# An antibody Fv against a bacterial VOC domain

The target was a bacterial VOC domain-containing protein. The site lay along a helix and the loop and strand that follow it.

Target sequence: MLHHASFGVSNIQTSSSFYDAVFSALGYSRVWEDLTPGSADQAIGYGPPDSGDKFAIKLRAGAAISGGSGHHLAFAAPSREAVNAFHLAALEHGGVDNGGPGLRPHYGPHYYAAFVIDPDGNHIEAVWKSPSR

Starting Fv: VH: EVQLQESGPSLVKPSQTLSLTCSVTGDSINSKAWSWIRKFPGNKLEYMGYIAFNGKTKYHPSLKSRISITRDTSKNQYYLQLNSVTTEDTATYYCASKVPTVWGAGTTVTVSS VL: DIVLTQSPATLSVTPGDSVSLSCRASQSVRENLHWYQQKSHESPRLLIKYADFLESGIPSRFSGSGSGTDFTLSINSVETEDFGMYFCQQASIRLTTFGGGTKLEIK

In silico complex, binder last:
Amino acid sequence: MLHHASFGVSNIQTSSSFYDAVFSALGYSRVWEDLTPGSADQAIGYGPPDSGDKFAIKLRAGAAISGGSGHHLAFAAPSREAVNAFHLAALEHGGVDNGGPGLRPHYGPHYYAAFVIDPDGNHIEAVWKSPSR
Amino acid sequence: EVQLQESGPSLVKPSQTLSLTCSVTGDSINSKAWSWIRKFPGNKLEYMGYIAFNGKTKYHPSLKSRISITRDTSKNQYYLQLNSVTTEDTATYYCASKVPTVWGAGTTVTVSS
Amino acid sequence: DIVLTQSPATLSVTPGDSVSLSCRASQSVRENLHWYQQKSHESPRLLIKYADFLESGIPSRFSGSGSGTDFTLSINSVETEDFGMYFCQQASIRLTTFGGGTKLEIK
Repeated sequence: MLHHASFGVSNIQTSSSFYDAVFSALGYSRVWEDLTPGSADQAIGYGPPDSGDKFAIKLRAGAAISGGSGHHLAFAAPSREAVNAFHLAALEHGGVDNGGPGLRPHYGPHYYAAFVIDPDGNHIEAVWKSPSR
Repeated sequence: EVQLQESGPSLVKPSQTLSLTCSVTGDSINSKAWSWIRKFPGNKLEYMGYIAFNGKTKYHPSLKSRISITRDTSKNQYYLQLNSVTTEDTATYYCASKVPTVWGAGTTVTVSS
Repeated sequence: DIVLTQSPATLSVTPGDSVSLSCRASQSVRENLHWYQQKSHESPRLLIKYADFLESGIPSRFSGSGSGTDFTLSINSVETEDFGMYFCQQASIRLTTFGGGTKLEIK
């Protein structure tokens, strides 16, 4: 359904430290980067190992970063432990808590998620849907 | 491997400023948020505050009038200043990551005449 | 601010005993409670994160449970290396806070 997504970031070093950590918790890594010094087009792509990027951060220096009201992106997590690791990594690397790990029954009985805000105010989530019987 | 090491005086007189340095190795100071935590002689822990990677700080409400956490990215160090100390500030001081998941070794500071 | 009350303040046991340490929060922290161990002359170390997830490298005799306001750290068959201080910490609301600690000591 979605092929890929990207966020604008104001500082590529800061945001790459954050996204490296949170994506490592989910089992993702950098799969692509362009960090040419001085370039206005610096970017990093993340995804599963040996695949094309599913998510990118793109430098937007000097511009206000805003996702707008209701802006949100959820990333798939392979387990409850990965959701917890995502949240802990985000808090350690300059993210802001926006809802700690736990079940969200109003989204369904198997919906385990955590919510954080990235260094630029982008709202993100990691979610694991446990198997049903 | 991330390692944290506190340094500074072990004795400070009342009314003076306590100044401590945390040296970070194995990671860039810009990659994480960093905290100061202290343990009082009665084994009580107090989370004093943190500095985020962007330089913004958050402090314990009881300390915010006299605490300052700063950093020097060129030295890969961050700092604690606690003004107007009293004997109640006698504690073991730890630098740590924000949550924390990593702790320094701790340095004991006595406030005494 | 969230107050974490740990009980008992001191727990005296013989190696081999199974024990439970309590942490009660003044308001719900959901699952956002961590447990730390501090042995004499050492820095604290993380044992349990998010109420019941064991940190890598921590022995399986340690376990955690609870949600909301009532949390328990359990040690099945205490070993001599387990004596020391245990602290709970809330990480979900405002600036993080620690409980007052429980001292686990040899009887």

Numbering is sequential along each chain. H: and L: mark the binder's heavy and light chains, and unprefixed residues belong to the target. None of these binders was made or assayed; all structures and binding effects are predictions. Each step mutated the template, the best design up to that point, initially the starting Fv.

## The helix around E92

Step 1 combined S to P at position H:28, A to S at H:33 and V to T at H:99. The variant was predicted to bind far less strongly. H:A33 and H:V99 had hydrogen-bonded to E92 through their backbones, with the valine also packing against it. The variant could not be placed reliably, so its contacts offered no explanation.

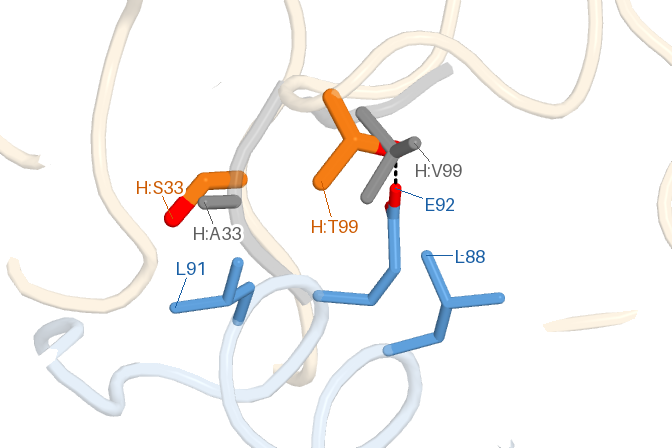
H:V99T and H:A33S near L88, L91 and E92, with old side chains gray, new ones orange and target residues blue. The close-ups each come from a single predicted structure, whose polar contacts are dashed; a bond that most other predictions lack is treated as absent in the text.

Step 2 made V to S at H:99, E to D at L:31 and Y to R at L:50. Predicted affinity worsened, and the pose was uncertain. L:Y50 had lain against N84, H87, L88 and P101, hydrogen-bonding to H87 and the L88 backbone. A flexible, charged arginine may have been a poor substitute for that ring.

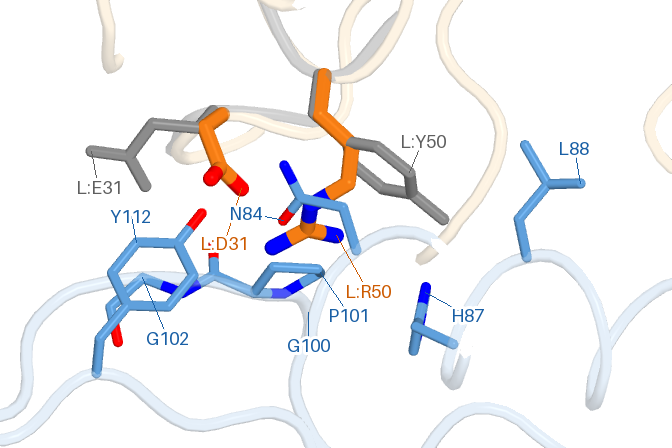
L:Y50R and L:E31D near H87, L88 and P101, overlaid on the template's pose.

With step 3's S to P at H:97, R to T at L:30 and D to F at L:52, the binder was expected to bind far less avidly. No dependable pose emerged. Threonine removed a positive charge that had sat near R104, but proline lacks the hydroxyl H:S97 had offered E92.

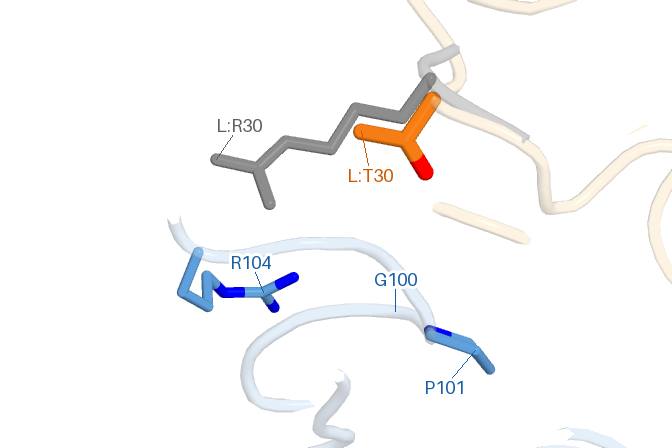
L:R30T near G100, P101 and R104, overlaid on the template's pose.

Step 4 brought K to I at H:32, T to I at H:101 and F to L at L:53. This variant was predicted to bind much more weakly, and its placement was unresolved. Isoleucine side chains could reproduce neither the H:K32 hydrogen bond to H93 nor that from H:T101 to E92. The L:F53 ring had rested on R80, E81 and N84.

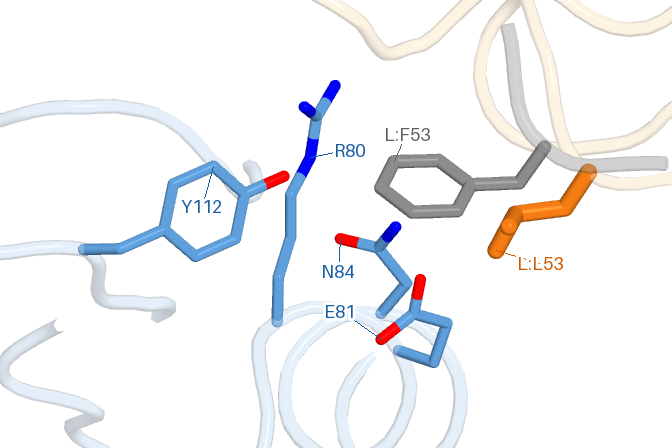
L:F53L beside R80, E81, N84 and Y112.

In step 5 came K to L at H:98, T to L at H:101 and N to L at L:32. Computed affinity fell sharply, with no trustworthy pose. H:K98 had bonded to E92 through its backbone and L:N32 had only grazed the target, so the lost H:T101 hydroxyl was a plausible culprit.

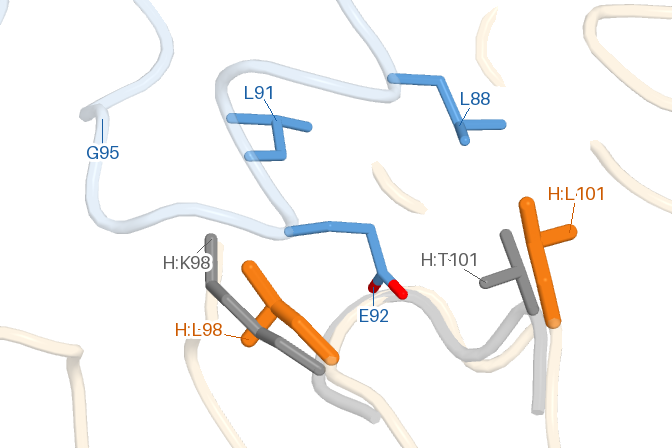
H:K98L and H:T101L near L88, L91 and E92, overlaid on the template's pose.

With K to L at H:32, T to E at H:101 and N to V at L:32, the step 6 binder was expected to hold the target far less tightly. Its geometry was uncertain, but in the template's arrangement glutamate would have put a negative charge beside E92, where threonine had supplied a hydrogen bond.

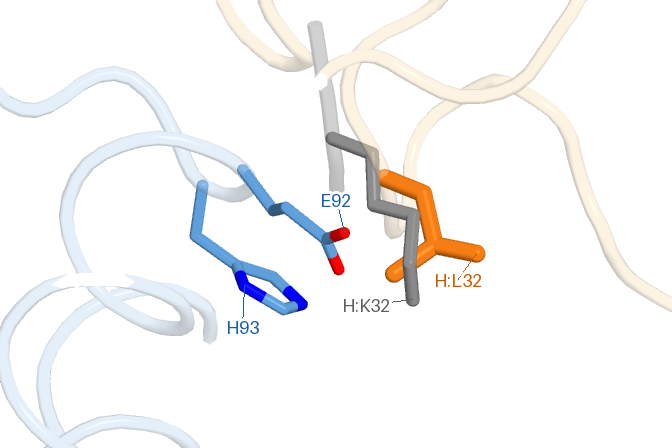
H:K32L beside E92 and H93.

## The CDR2 loops and their neighbors

Step 7 paired F to V at H:53 and S to A at H:97 with F to Y at L:53. The variant was predicted to bind less strongly and had no settled pose. H:F53 had covered T14, G94 and P119, while alanine removed the hydroxyl that met E92. Neither effect could be separated from that of the tyrosine.

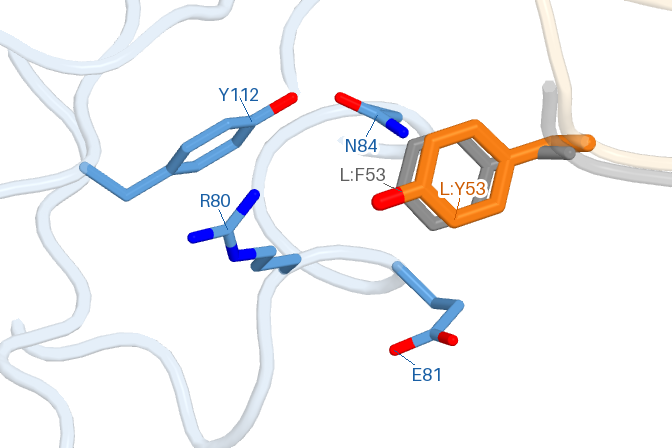
L:F53Y beside R80, E81, N84 and Y112.

Step 8 introduced K to R at H:32, N to D at L:32 and Y to H at L:50. Predicted affinity dropped steeply, and the complex could not be modelled with confidence. Histidine's smaller ring may have failed to span the surface from N84 to P101 that L:Y50 had covered.

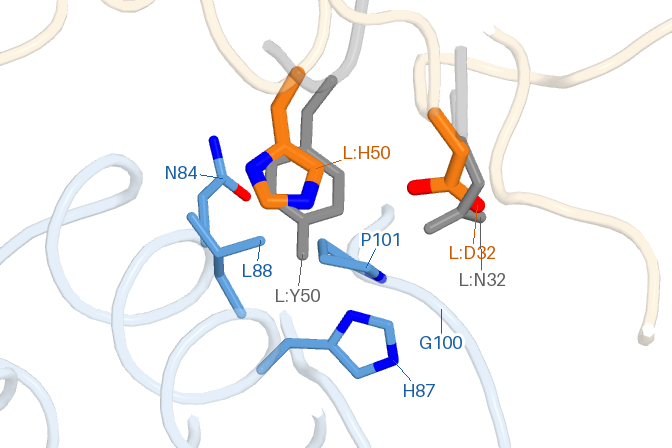
L:Y50H and L:N32D near N84, H87, L88, G100 and P101.

With step 9's K to R at H:32, A to S at H:33 and F to T at H:53, the binder was expected to bind far more avidly, and it became the template. H:R32 packed on H93, without lysine's hydrogen bond, and H:S33 kept the backbone bond to E92. H:T53 lay against H93 and G94, giving up T14 and P119, while H:S31 lost its bond to S17.

The smaller threonine perhaps let the loop settle against the end of the helix, though the contacts did not clearly explain the gain. Both H:R32 and H:S33 had appeared in poorer variants, so the credit belonged to the combination.

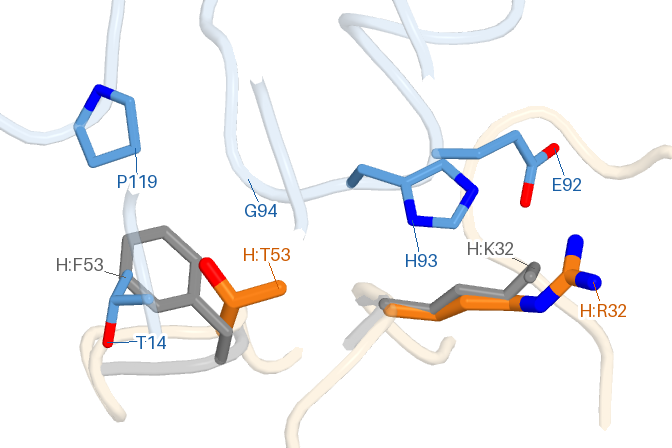
H:F53T and H:K32R near T14, E92, H93, G94 and P119.

## The heavy chain along L91 to G95

Step 10 made S to N at H:33, K to Y at H:98 and N to Y at L:32. The variant was predicted to bind about as strongly, and the template stayed. H:N33 added bonds to the L91 and G95 backbones, H:Y98 packed on L91, and L:Y32 bonded to the G100 and P101 backbones. H:R32 gained a salt bridge with E92. Lost packing of H:T53 on H93 and L:Y50 on H87 may have offset all this.

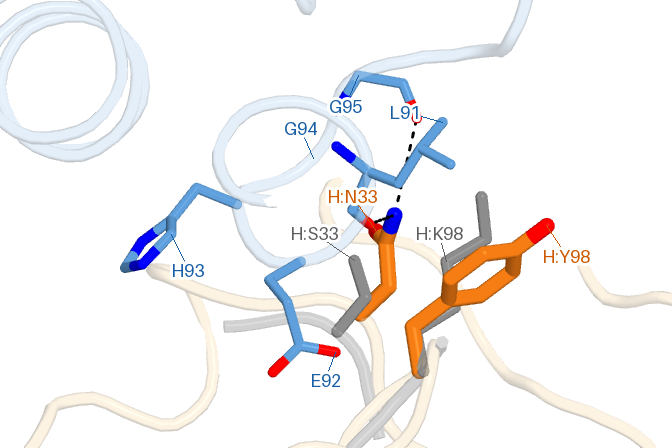
H:S33N and H:K98Y along L91, E92, H93, G94 and G95.

In step 11 came R to S at H:32, S to A at H:97 and K to H at H:98. Computed affinity worsened greatly, and no reliable pose was found. Serine was probably too short to cover H93 as arginine had, and alanine again removed a hydrogen-bond partner of E92.

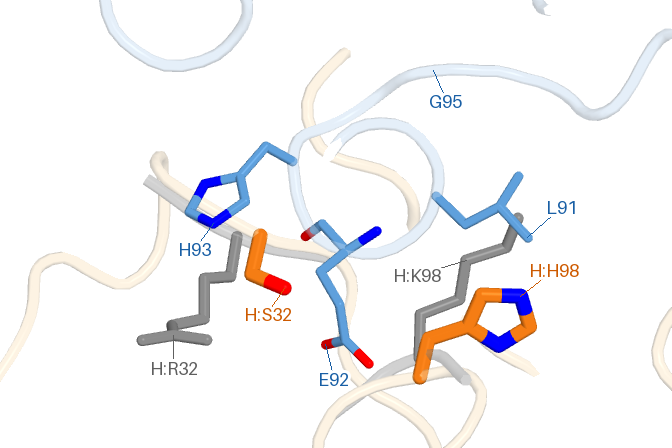
H:K98H and H:R32S near L91, E92 and H93, overlaid on the template's pose.

With S to W at H:31, R to I at H:32 and T to Y at H:101, the step 12 binder was expected to bind much less avidly. Its placement was doubtful. Bulky rings may have crowded spots where H:S31 had bonded to H93 through its backbone and H:T101 had fitted against L88 and E92.

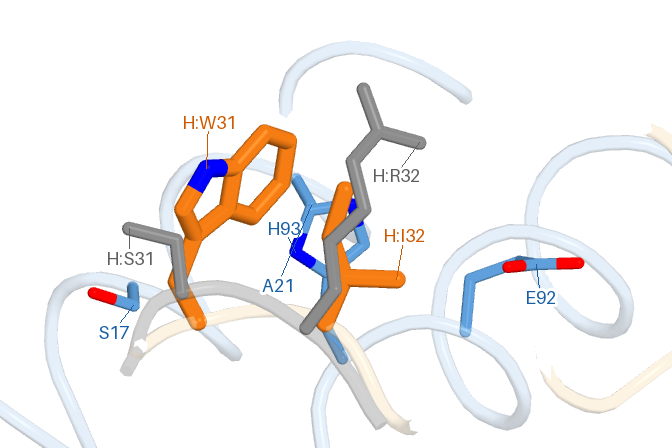
H:S31W and H:R32I near S17, E92 and H93, overlaid on the template's pose.

## The light chain between R80 and P101

Step 13 combined N to Y at H:54, Y to N at L:50 and D to E at L:52. The variant was predicted to bind far more weakly, without a convincing pose. H:N54 and L:D52 had made little or no contact, pointing tentatively to the loss of the L:Y50 ring.

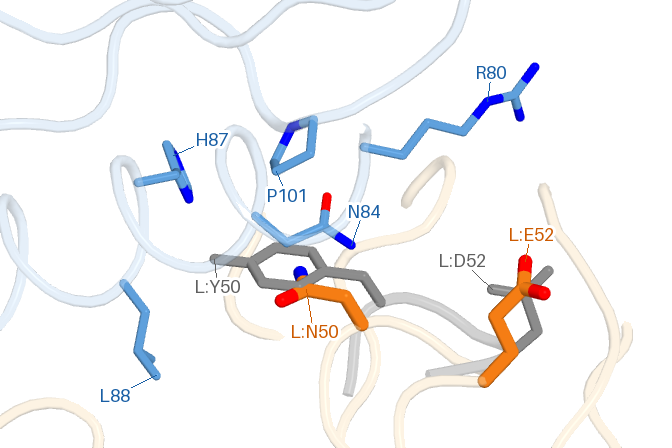
L:Y50N and L:D52E near R80, N84, H87, L88 and P101.

Step 14 brought E to R at L:31, N to E at L:32 and D to S at L:52. Predicted affinity declined sharply. L:E32 kept asparagine's packing on G100 and bonded to its backbone, but sat close to D97, where repulsion was likely. L:R31 only brushed P101, and L:S52 made no lasting contact. H:T101 and L:Y50 each lost a bond involving a backbone, although H:R32 paired with E92.

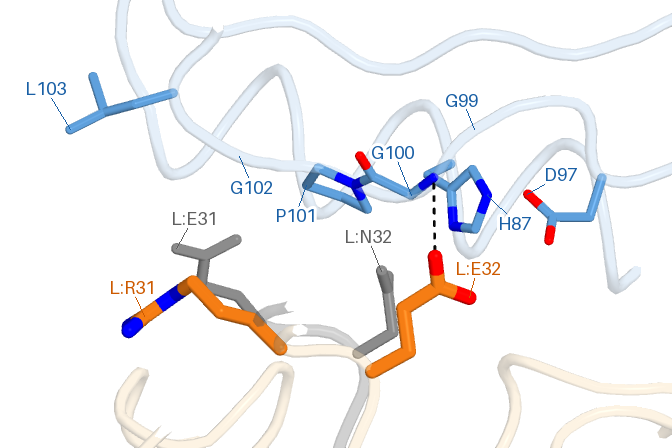
L:N32E and L:E31R near D97, G100 and P101.

With step 15's E to N at L:31, N to Y at L:32 and T to S at L:96, the binder was expected to bind more avidly, and it became the template. L:N31 bonded to the P101 backbone, which glutamate had merely grazed. L:Y32 packed on H87, D97 and G100, bonding to D97 and the G100 backbone; L:S96 stayed clear of the target. H:R32 formed the E92 salt bridge, L:F53 reached Y112, and L:R30 no longer sat near R104.

A neutral donor apparently suited D97 better than an acid. The backbone-mediated bonds lost in step 14 were lost here too, so they hardly explained that decline. Since L:Y32 had also featured in step 10's tie, its effect may have depended on its partners.

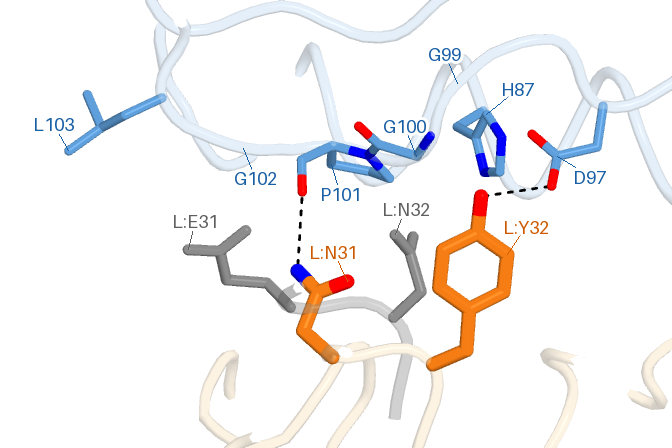
L:N32Y and L:E31N near H87, D97, G100 and P101.

## The CDR1 loops and CDR-H3

Step 16 made R to F at H:32, V to I at H:99 and Y to W at L:32. The variant was predicted to bind far less strongly. H:I99 and L:W32 both gained packing on L91, but H:F32 lost the E92 salt bridge, and tryptophan lacked tyrosine's bonds to D97 and G100. Extra hydrophobic contact seemed not to compensate for those polar pairings.

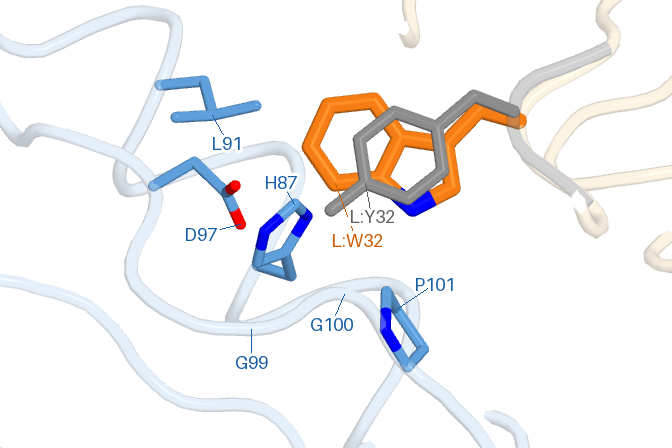
L:Y32W near H87, L91, D97 and G100.

In step 17 came D to L at H:27, S to D at H:31 and K to N at H:98. Computed affinity worsened greatly. H:L27 lost a faint contact with H93, but H:D31 engaged S17, and H:N98 added a bond to the L91 backbone while keeping the one to E92. These contacts did not account for the drop, though losing a positive charge near E92 might have contributed.

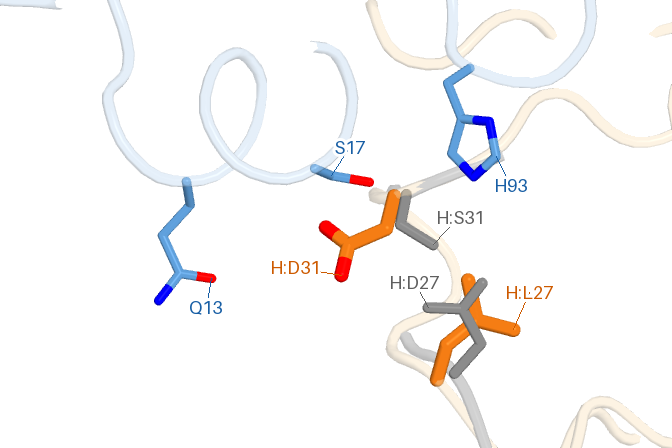
H:S31D and H:D27L near Q13, S17 and H93.

## What the target wants

The best design came from step 15 and carried H:K32R, H:A33S, H:F53T, L:E31N, L:N32Y and L:T96S. It was predicted to bind far better than the starting Fv, with a confidently modelled interface.

Final Fv: VH: EVQLQESGPSLVKPSQTLSLTCSVTGDSINSRSWSWIRKFPGNKLEYMGYIATNGKTKYHPSLKSRISITRDTSKNQYYLQLNSVTTEDTATYYCASKVPTVWGAGTTVTVSS VL: DIVLTQSPATLSVTPGDSVSLSCRASQSVRNYLHWYQQKSHESPRLLIKYADFLESGIPSRFSGSGSGTDFTLSINSVETEDFGMYFCQQASIRLSTFGGGTKLEIK

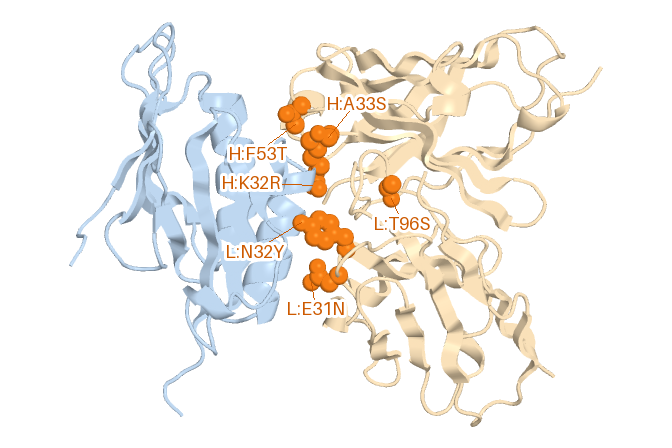
The final complex, with the target pale blue, the binder pale orange and side chains that differ from the start as orange spheres.

The predictions favored surrounding E92 with polar partners: arginine at H:32, small hydroxyl side chains at H:97 and H:101, and backbone bonds from H:33, H:98 and H:99. Valine at H:99 packed on L88 and E92, and a compact threonine at H:53 lay against H93 and G94. On the light chain, they favored tyrosine at L:50 over H87 and L88, phenylalanine at L:53 over R80 to N84, tyrosine at L:32 bonding to D97, and asparagine at L:31 for the P101 backbone.

They disfavored acids facing E92 or D97, hydrophobic replacements at H:32 or H:101, and giving up L:Y50 or H:S97. Extra contacts alone did not improve predicted binding. Because mutations always came in groups, each of these preferences remains an inference.